# Side-chain replacements in a minibinder against an EF-hand protein

The target is a Ca2+-binding EF-hand superfamily protein from Actinomycetes.

Target sequence: MTTALLKTKHDKLFDLLDYDGNGAIELADFEQLAADLVKAGTDNPHAQSAEAVFSAYRRAFERFAAHADTDRDGTIDRDEFHAAMATQADREARFDDIWGPTCDVEFDNVDVDGDGKLDRDEFATLMAGFGQTPVAASAGFDRLATDGAISREAYHQAWKTYVSSDDVTAGANAMMA

Starting binder, 66 residues: SNSPAAQERRAELRAKISDVKEIIEFLIDLLESGAVTDPETRSEISDFIDDLKGRLKRFEDQLAQV

This is the structural model for those sequences.
């Protein structure tokens, strides 16, 4: 069911989320993402509130864990993560429910003029939060942008495609180098 | 130990310790500033700060053993 490309992409996501490298994703790892985002957005008047950001990540963890945390211990190990990703026959259909709000708070955090589009520098700033180097982010921008920008819808779709597609030629594979 | 691997591990741990301290300070300031008023969200941030302090202690203990 899961291809080698999808497994590699899912491993990169697990490694991102497992901040302290202990082999388990927990609520605190999602709270870390929220805290990093709020801190990065301190000076952006279009960034969503700290409450909205923490709520989005807490909700995402709770909804994903409801599916993935089969032994209900409050953590998601790598095997549970892969099983959840593999058994989502409609990963794209569930994406908006779980991850849509986090994509929105992420996008708003760097869209400094509020125009619903990210330029190259804004995208690089956003992707630095996912551990991407400026070089990797710039390469990803080249593959994802239309008319010199990445729209909110394109940002959502890029993550949706990254987690669900086995197409080796997809530009969305550049979301995590 | 002064091996290259031990020096790299110490540098990694020092960076993690610095990052965690910075986030703890940021979150404490966030709560004290009045920017977050919802009691449930304040409680959740407070609990996360406690978790971060535990994480910081573990990194500091690891650094002492390198």
């Amino acid at each position: 069911m899961t291809t080698a490309l999808l497994k590699t992409k899912h491993d990169k996501l697990f490694d991102l989320l497992d901040y302290d490298g202990n082999g388990a994703i927990e609520l605190a790892d999602f709270e870390q993402l929220a805290a990093d985002l709020v801190k990065a957005g301190t000076d952006n008047p279009h960034a969503q509130s700290a409450e909205a950001v923490f709520s989005a990540y807490r909700r995402a963890f709770e909804r994903f864990a409801a599916h993935a945390d089969t032994d209900r211990d409050g953590t998601i190990d790598r095997d549970e993560f892969h099983a959840a990703m593999a058994t989502q026959a409609d990963r794209e259909a569930r994406f908006d429910d779980i991850w849509g709000p986090t994509c929105d708070v992420e996008f708003d955090n760097v869209d400094v003029d509020g125009d619903g589009k990210l330029d190259r520098d804004e995208f690089a700033t956003l992707m630095a939060g996912f551990g991407q180097t400026p070089v990797a982010a710039s390469a990803g921008f080249d593959r994802l942008a239309t008319d010199g920008a990445i729209s909110r819808e394109a940002y959502h779709q890029a993550w949706k495609t990254y987690v669900s597609s086995d197409d080796v030629t997809a530009g969305a594979n550049a979301m995590m180098a | 130990s002064n091996s290259p691997a031990a020096q790299e591990r110490r540098a990694e741990l020092r960076a993690k310790i610095s990052d965690v301290k910075e986030i703890i300070e940021f979150l404490i300031d966030l709560l004290e500033s009045g920017a977050v008023t919802d009691p449930e969200t304040r409680s959740e941030i407070s609990d996360f700060i406690d978790d971060l302090k535990g994480r910081l202690k573990r990194f500091e203990d690891q650094l002492a053993q390198v």

The site is largely helical, combining the target's nonpolar Ala28, Ala35, Val38, Ala50 and Phe54 with polar residues including Glu31, Gln32, Lys39, Glu51 and Arg58. Tyr19 and Asp20 lie in a loop. The binder presents two helices and their connecting loop. All structures and binding effects here come from computation, not measurement. Each mutant is built on the best design so far, called the reference.

## 1. F26I + L30M

In the binder's first helix, Phe26 rests against the target's Val38 and Lys39, and Leu30 against its Ala50. With both replacements applied, predicted binding is greatly reduced. No reliable pose emerges. Both new residues are hydrophobic, so shape may matter here.

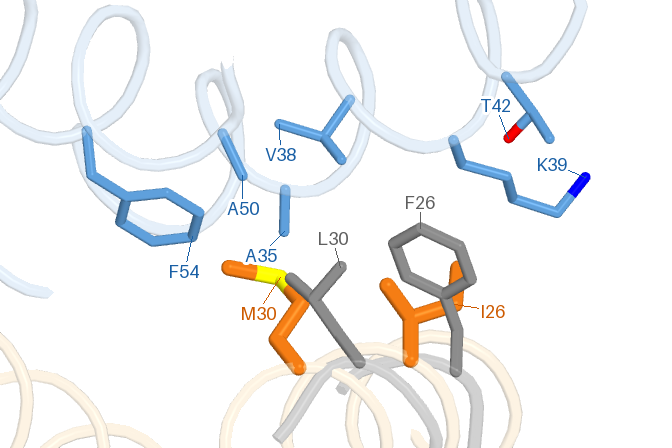
F26I + L30M near the target's Val38, Lys39 and Ala50, with old side chains gray, new ones orange and target residues blue. These views use one predicted model apiece and draw its polar contacts as dashes; the text goes by what most predictions agree on, which may be fewer bonds.

## 2. V20T

Val20, in the first helix, has no persistent target contact. With V20T installed, the design is expected to prove a superior binder, and it becomes the reference. Threonine makes no steady contact either, and Glu22 loses its salt bridge to the target's Lys39. The contacts do not explain the gain.

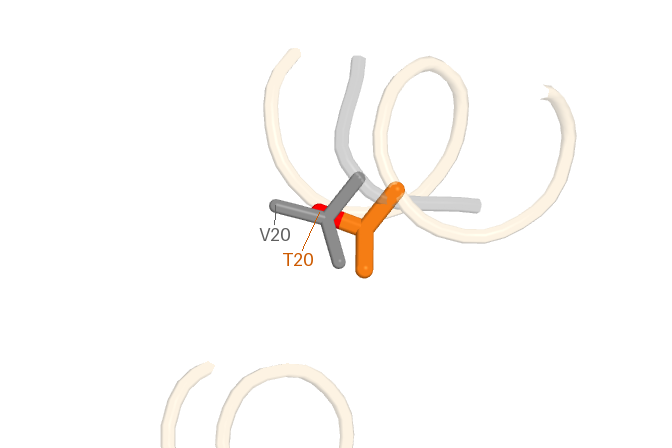
V20T, with no target residue near enough to draw.

## 3. L27A + E44D + F48Y

Leu27 meets the target's Ala35 and Phe54. In the second helix, Glu44 pairs with the target's Arg58 near its like-charged Glu31, while Phe48 covers its Ala28, Glu31 and Gln32. For predicted binding, the combination is very harmful. Asp44 keeps the salt bridge and Tyr48 adds a hydrogen bond to the target's Gln32, but Ala27 loses contact. Lost nonpolar packing may outweigh the new bond.

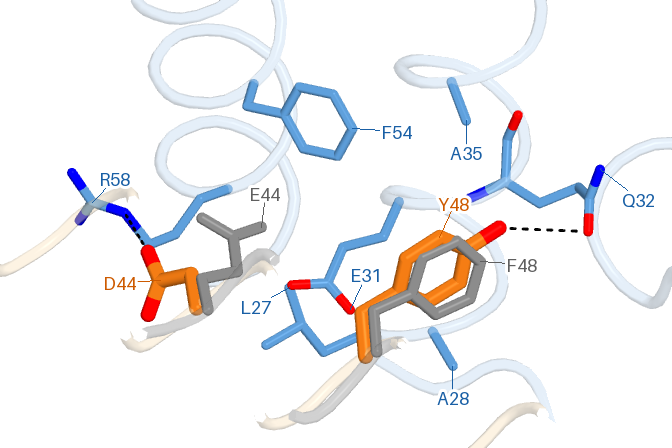
F48Y and E44D near the target's Ala28, Glu31, Gln32 and Arg58.

## 4. L27M + E44Q + F48V

The same binder positions change, giving up the leucine by the target's Phe54, the glutamate by its Arg58 and the ring over its Ala28, Glu31 and Gln32. This mutant is modelled as a far worse binder than the reference. Met27 preserves the packing, but Gln44 offers a hydrogen bond instead of a salt bridge, and Val48 reaches only the target's Glu31. Reduced coverage and lost charge pairing are both plausible causes.

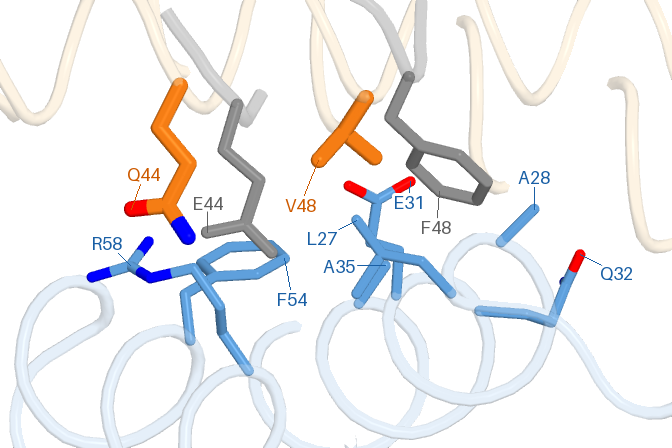
E44Q and F48V near the target's Glu31, Gln32 and Arg58.

## 5. L30Q + D38S + F48Y

Leu30 contacts the target's Ala50, loop residue Asp38 grazes its Glu51, and Phe48 lies over its Ala28, Glu31 and Gln32. With these replacements applied, computed binding falls sharply. The mutant cannot be placed with confidence. Adding polarity at two nonpolar contacts may be responsible.

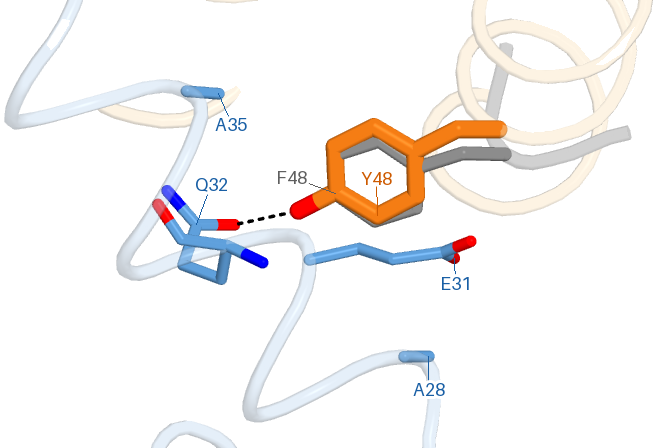
F48Y beside the target's Ala28, Glu31, Gln32 and Ala35.

## 6. E22M + F26Y + L27Q

Glu22 only brushes the target's Lys39, whereas Phe26 packs against its Val38 and Lys39, and Leu27 against its Ala35 and Phe54. With this set installed, the design is expected to prove a much inferior binder. Its pose is uncertain. Glutamine's amide probably suits the nonpolar patch poorly, although its effect is not isolated.

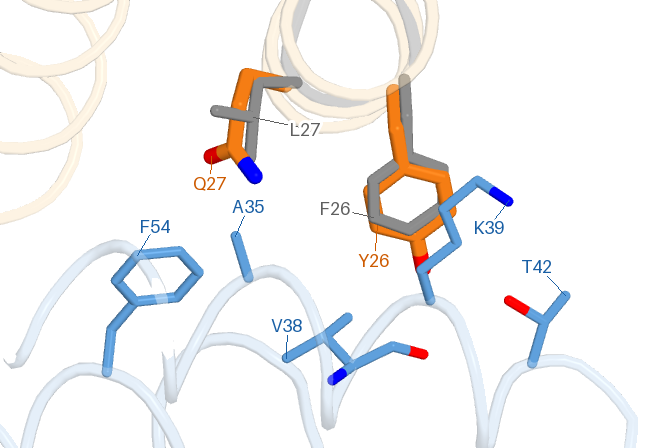
F26Y and L27Q, overlaid on the earlier design's pose, near the target's Ala35, Val38, Lys39 and Phe54.

## 7. E22Q + L27I + L30K

Along the first helix, Glu22 skims the target's Lys39, Leu27 touches its Ala35 and Phe54, and Leu30 its Ala50. For predicted binding, these replacements are harmful. Gln22 and Ile27 behave much like their predecessors, but Lys30 only grazes the target's Val38 and Ala50. A charged side chain may fit this nonpolar spot badly.

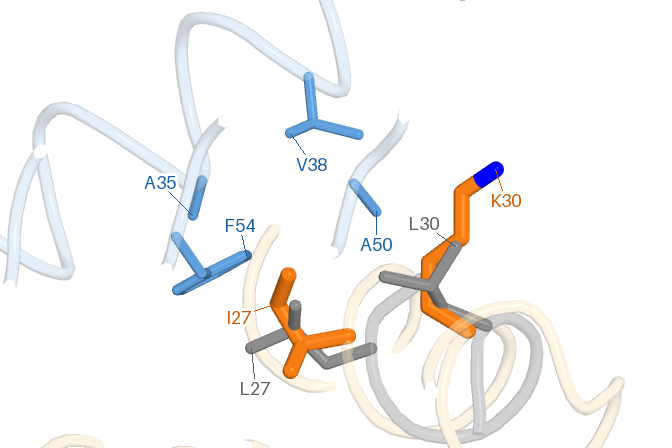
L27I and L30K near the target's Ala35, Val38, Ala50 and Phe54.

## 8. A15K + I23T + T41V

In the first helix, Ala15 makes no steady contact and Ile23 lightly touches the target's Gln32, Ala35, Asp36 and Lys39. Thr41, in the second, skims its Glu51, Phe54 and Arg58. The mutant is predicted to bind better than the reference and replaces it. Lys15 stays clear of the target, Thr23 remains peripheral, and Val41 packs against the target's Glu51. Exchanging a hydroxyl for a methyl may improve that fit, though no replacement can be credited alone.

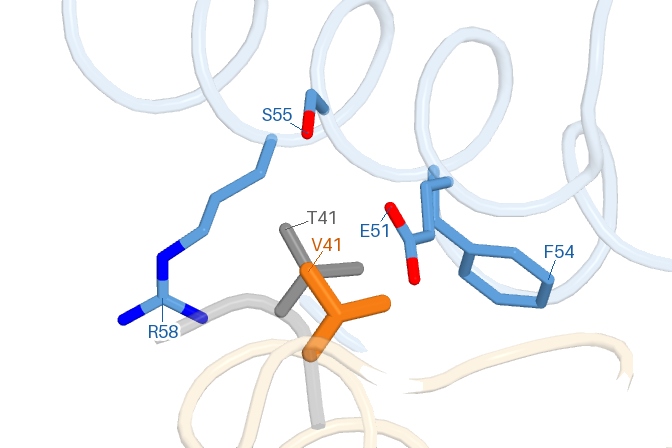
T41V near the target's Glu51, Phe54, Ser55 and Arg58.

## 9. F59Y

Phe59, late in the second helix, lies against the target's Tyr19 and Asp20. With F59Y applied, predicted binding is essentially maintained, and the reference stays. Tyr59 retains only slight contact with the target's Asp20, suggesting some tolerance at this edge.

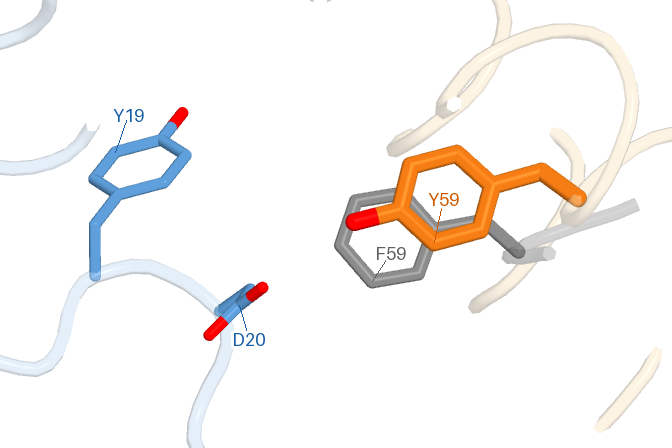
F59Y beside the target's Tyr19 and Asp20.

## 10. T37S + V41G

Loop residue Thr37 hydrogen-bonds to the target's Glu51 through both backbone and side chain, and Val41 packs against the same glutamate. With these replacements installed, the design is expected to prove an inferior binder. Ser37 keeps only the backbone bond, and Gly41 loses contact. The hold on the glutamate probably loosens, and glycine may also destabilize the helix.

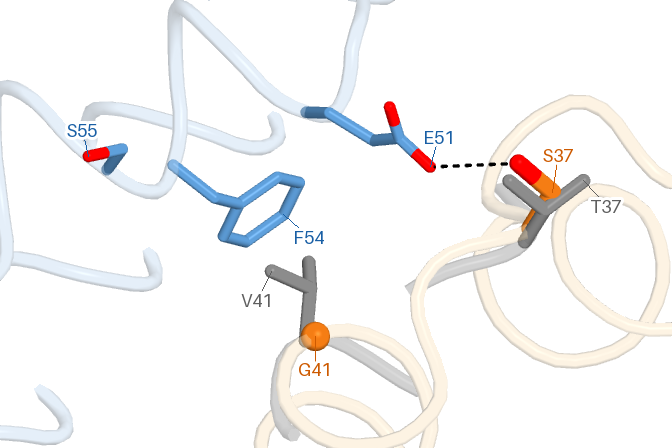
T37S + V41G near the target's Glu51, Phe54 and Ser55.

## 11. E22K + F26Y + R55E

In this reference, Glu22 forms a salt bridge with the target's Lys39, and Phe26 meets its Val38 and Lys39. Arg55, in the second helix, rests on the target's Tyr19 and hydrogen-bonds to its Gln32. For computed binding, the combination is severely harmful. The pose changes: Tyr26 moves to the target's Ala50, Glu51 and Phe54, while Lys22 and Glu55 lose contact. The charge reversals plausibly disfavor the original orientation.

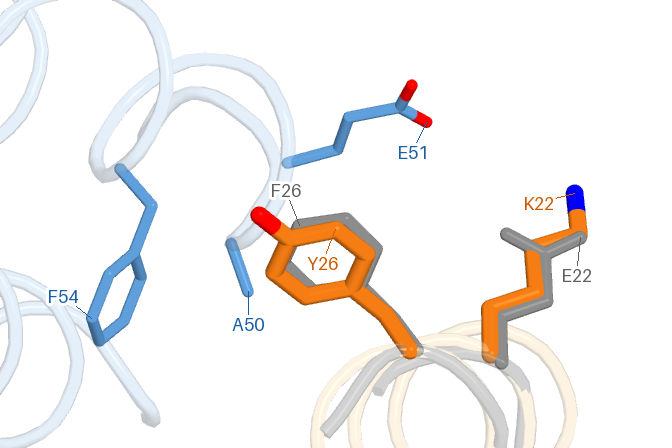
F26Y and E22K, with the old binder overlaid on the new pose, near the target's Ala50, Glu51 and Phe54.

## 12. E12W + D51A

Glu12, in the first helix, has no lasting contact, and Asp51, in the second, sits near the target's like-charged Glu31. This mutant is modelled as a better binder than the reference and is carried forward. Trp12 packs against the target's Asp20, Ala51 grazes its Ala28, and Arg55 gains a salt bridge to its Asp29. Added packing and relieved repulsion may both contribute.

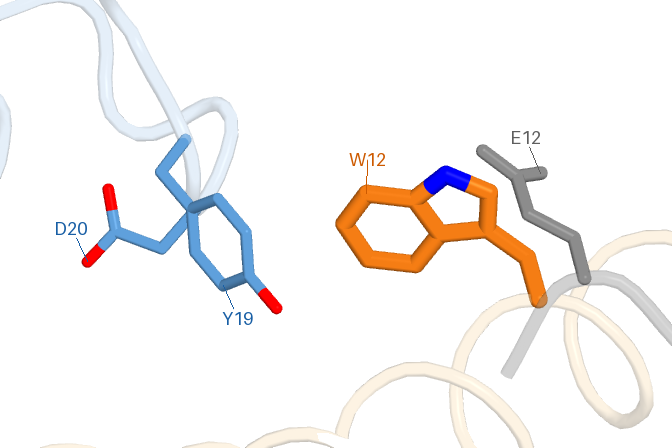
E12W beside the target's Tyr19 and Asp20.

## 13. I45M + F48Y + R55Q

Ile45 contacts the target's Phe54, Phe48 covers its Ala28, Glu31 and Gln32, and Arg55 engages its Tyr19, Asp29 and Gln32. With these replacements applied, predicted binding is much reduced. Met45 and Tyr48 retain their packing, and Tyr48 hydrogen-bonds to the target's Gln32. Gln55 disengages, however, and Trp12 and Lys16 lose their contacts with the target's loop. The arginine may anchor this end of the interface.

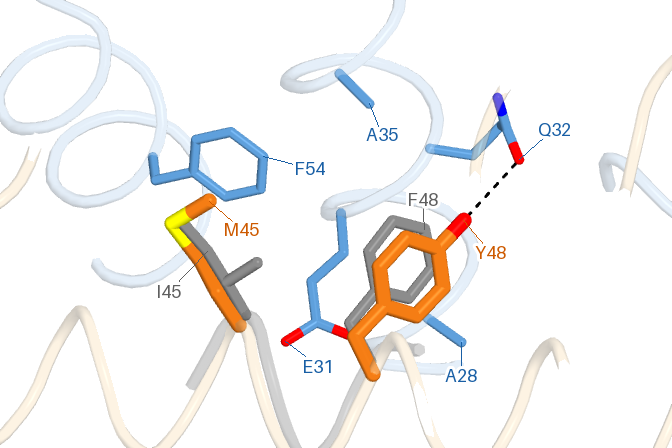
F48Y and I45M near the target's Ala28, Glu31, Gln32 and Phe54.

## 14. E44A + F59Q

Glu44 pairs with the target's Arg58, and Phe59 meets its Tyr19 and Asp20. With both replacements installed, the design is expected to prove a weaker binder. Ala44 still touches the arginine but cannot form a salt bridge, and Gln59 loses contact. Trp12's packing and Arg55's salt bridge also disappear. Together these losses apparently outweigh any relief of repulsion from the target's Glu31.

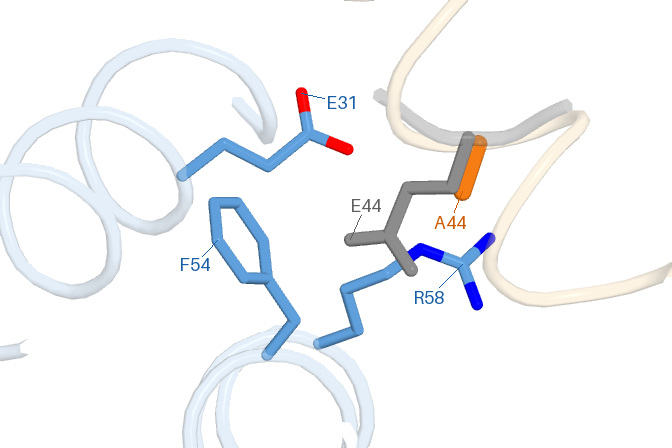
E44A near the target's Glu31, Phe54 and Arg58.

## 15. L30Y + T37N + R55E

Leu30 touches the target's Ala50, Thr37 bonds to its Glu51, and Arg55 contacts its Tyr19, Asp29 and Gln32. For predicted binding, this set is highly detrimental. Tyr30 packs against the target's Val38 and Ala50, but Asn37 keeps only the backbone bond, and Glu55 lands beside the target's Asp20. Repulsion in place of a salt bridge is a likely contributor.

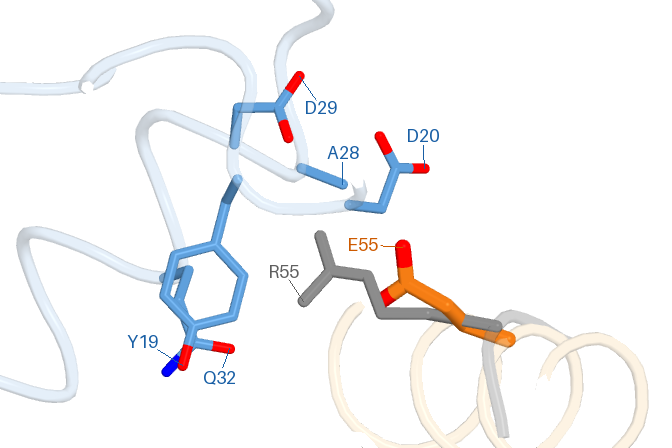
R55E near the target's Tyr19, Asp20, Asp29 and Gln32.

## What the predictions favor

The best design is mutant 12, carrying E12W + A15K + V20T + I23T + T41V + D51A. It has a confidently modelled interface and is predicted to bind far better than the starting design.

Final sequence: SNSPAAQERRAWLRKKISDTKETIEFLIDLLESGAVTDPEVRSEISDFIDALKGRLKRFEDQLAQV

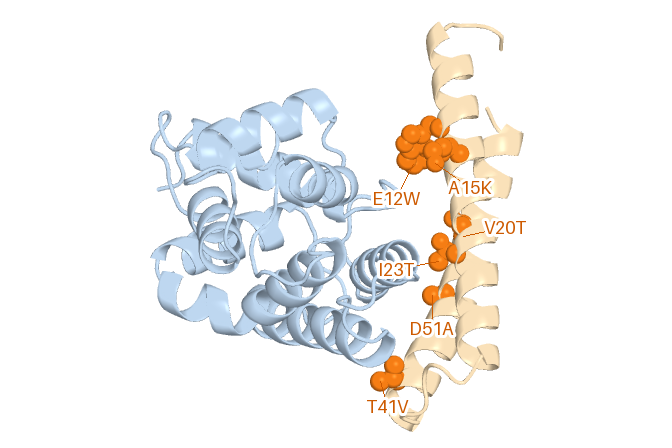
The final complex, with the target pale blue, the binder pale orange and side chains differing from the start as orange spheres.

The predictions favor a nonpolar center on the binder: Phe26 against the target's Val38 and Lys39, Leu30 against its Ala50, Leu27 and Ile45 against its Phe54, and Phe48 across its Ala28, Glu31 and Gln32.

Around this center, they favor complementary charges, with Glu22 facing the target's Lys39, Glu44 its Arg58 and Arg55 its Asp29. The binder's Thr37 and Val41 hold the target's Glu51 by hydrogen bonding and packing, and Thr23 bonds to its Gln32. Trp12, Lys16 and an aromatic residue at position 59 cover the target's Tyr19–Asp20 loop.

Changes to avoid in the binder include shrinking or adding polarity to the central side chains, removing Arg55, and placing an acid at position 51 near the target's Glu31. Even tyrosine at position 26 or 48 appears only in mutants with much poorer predicted binding. Most replacements come in groups, so these preferences remain inferences.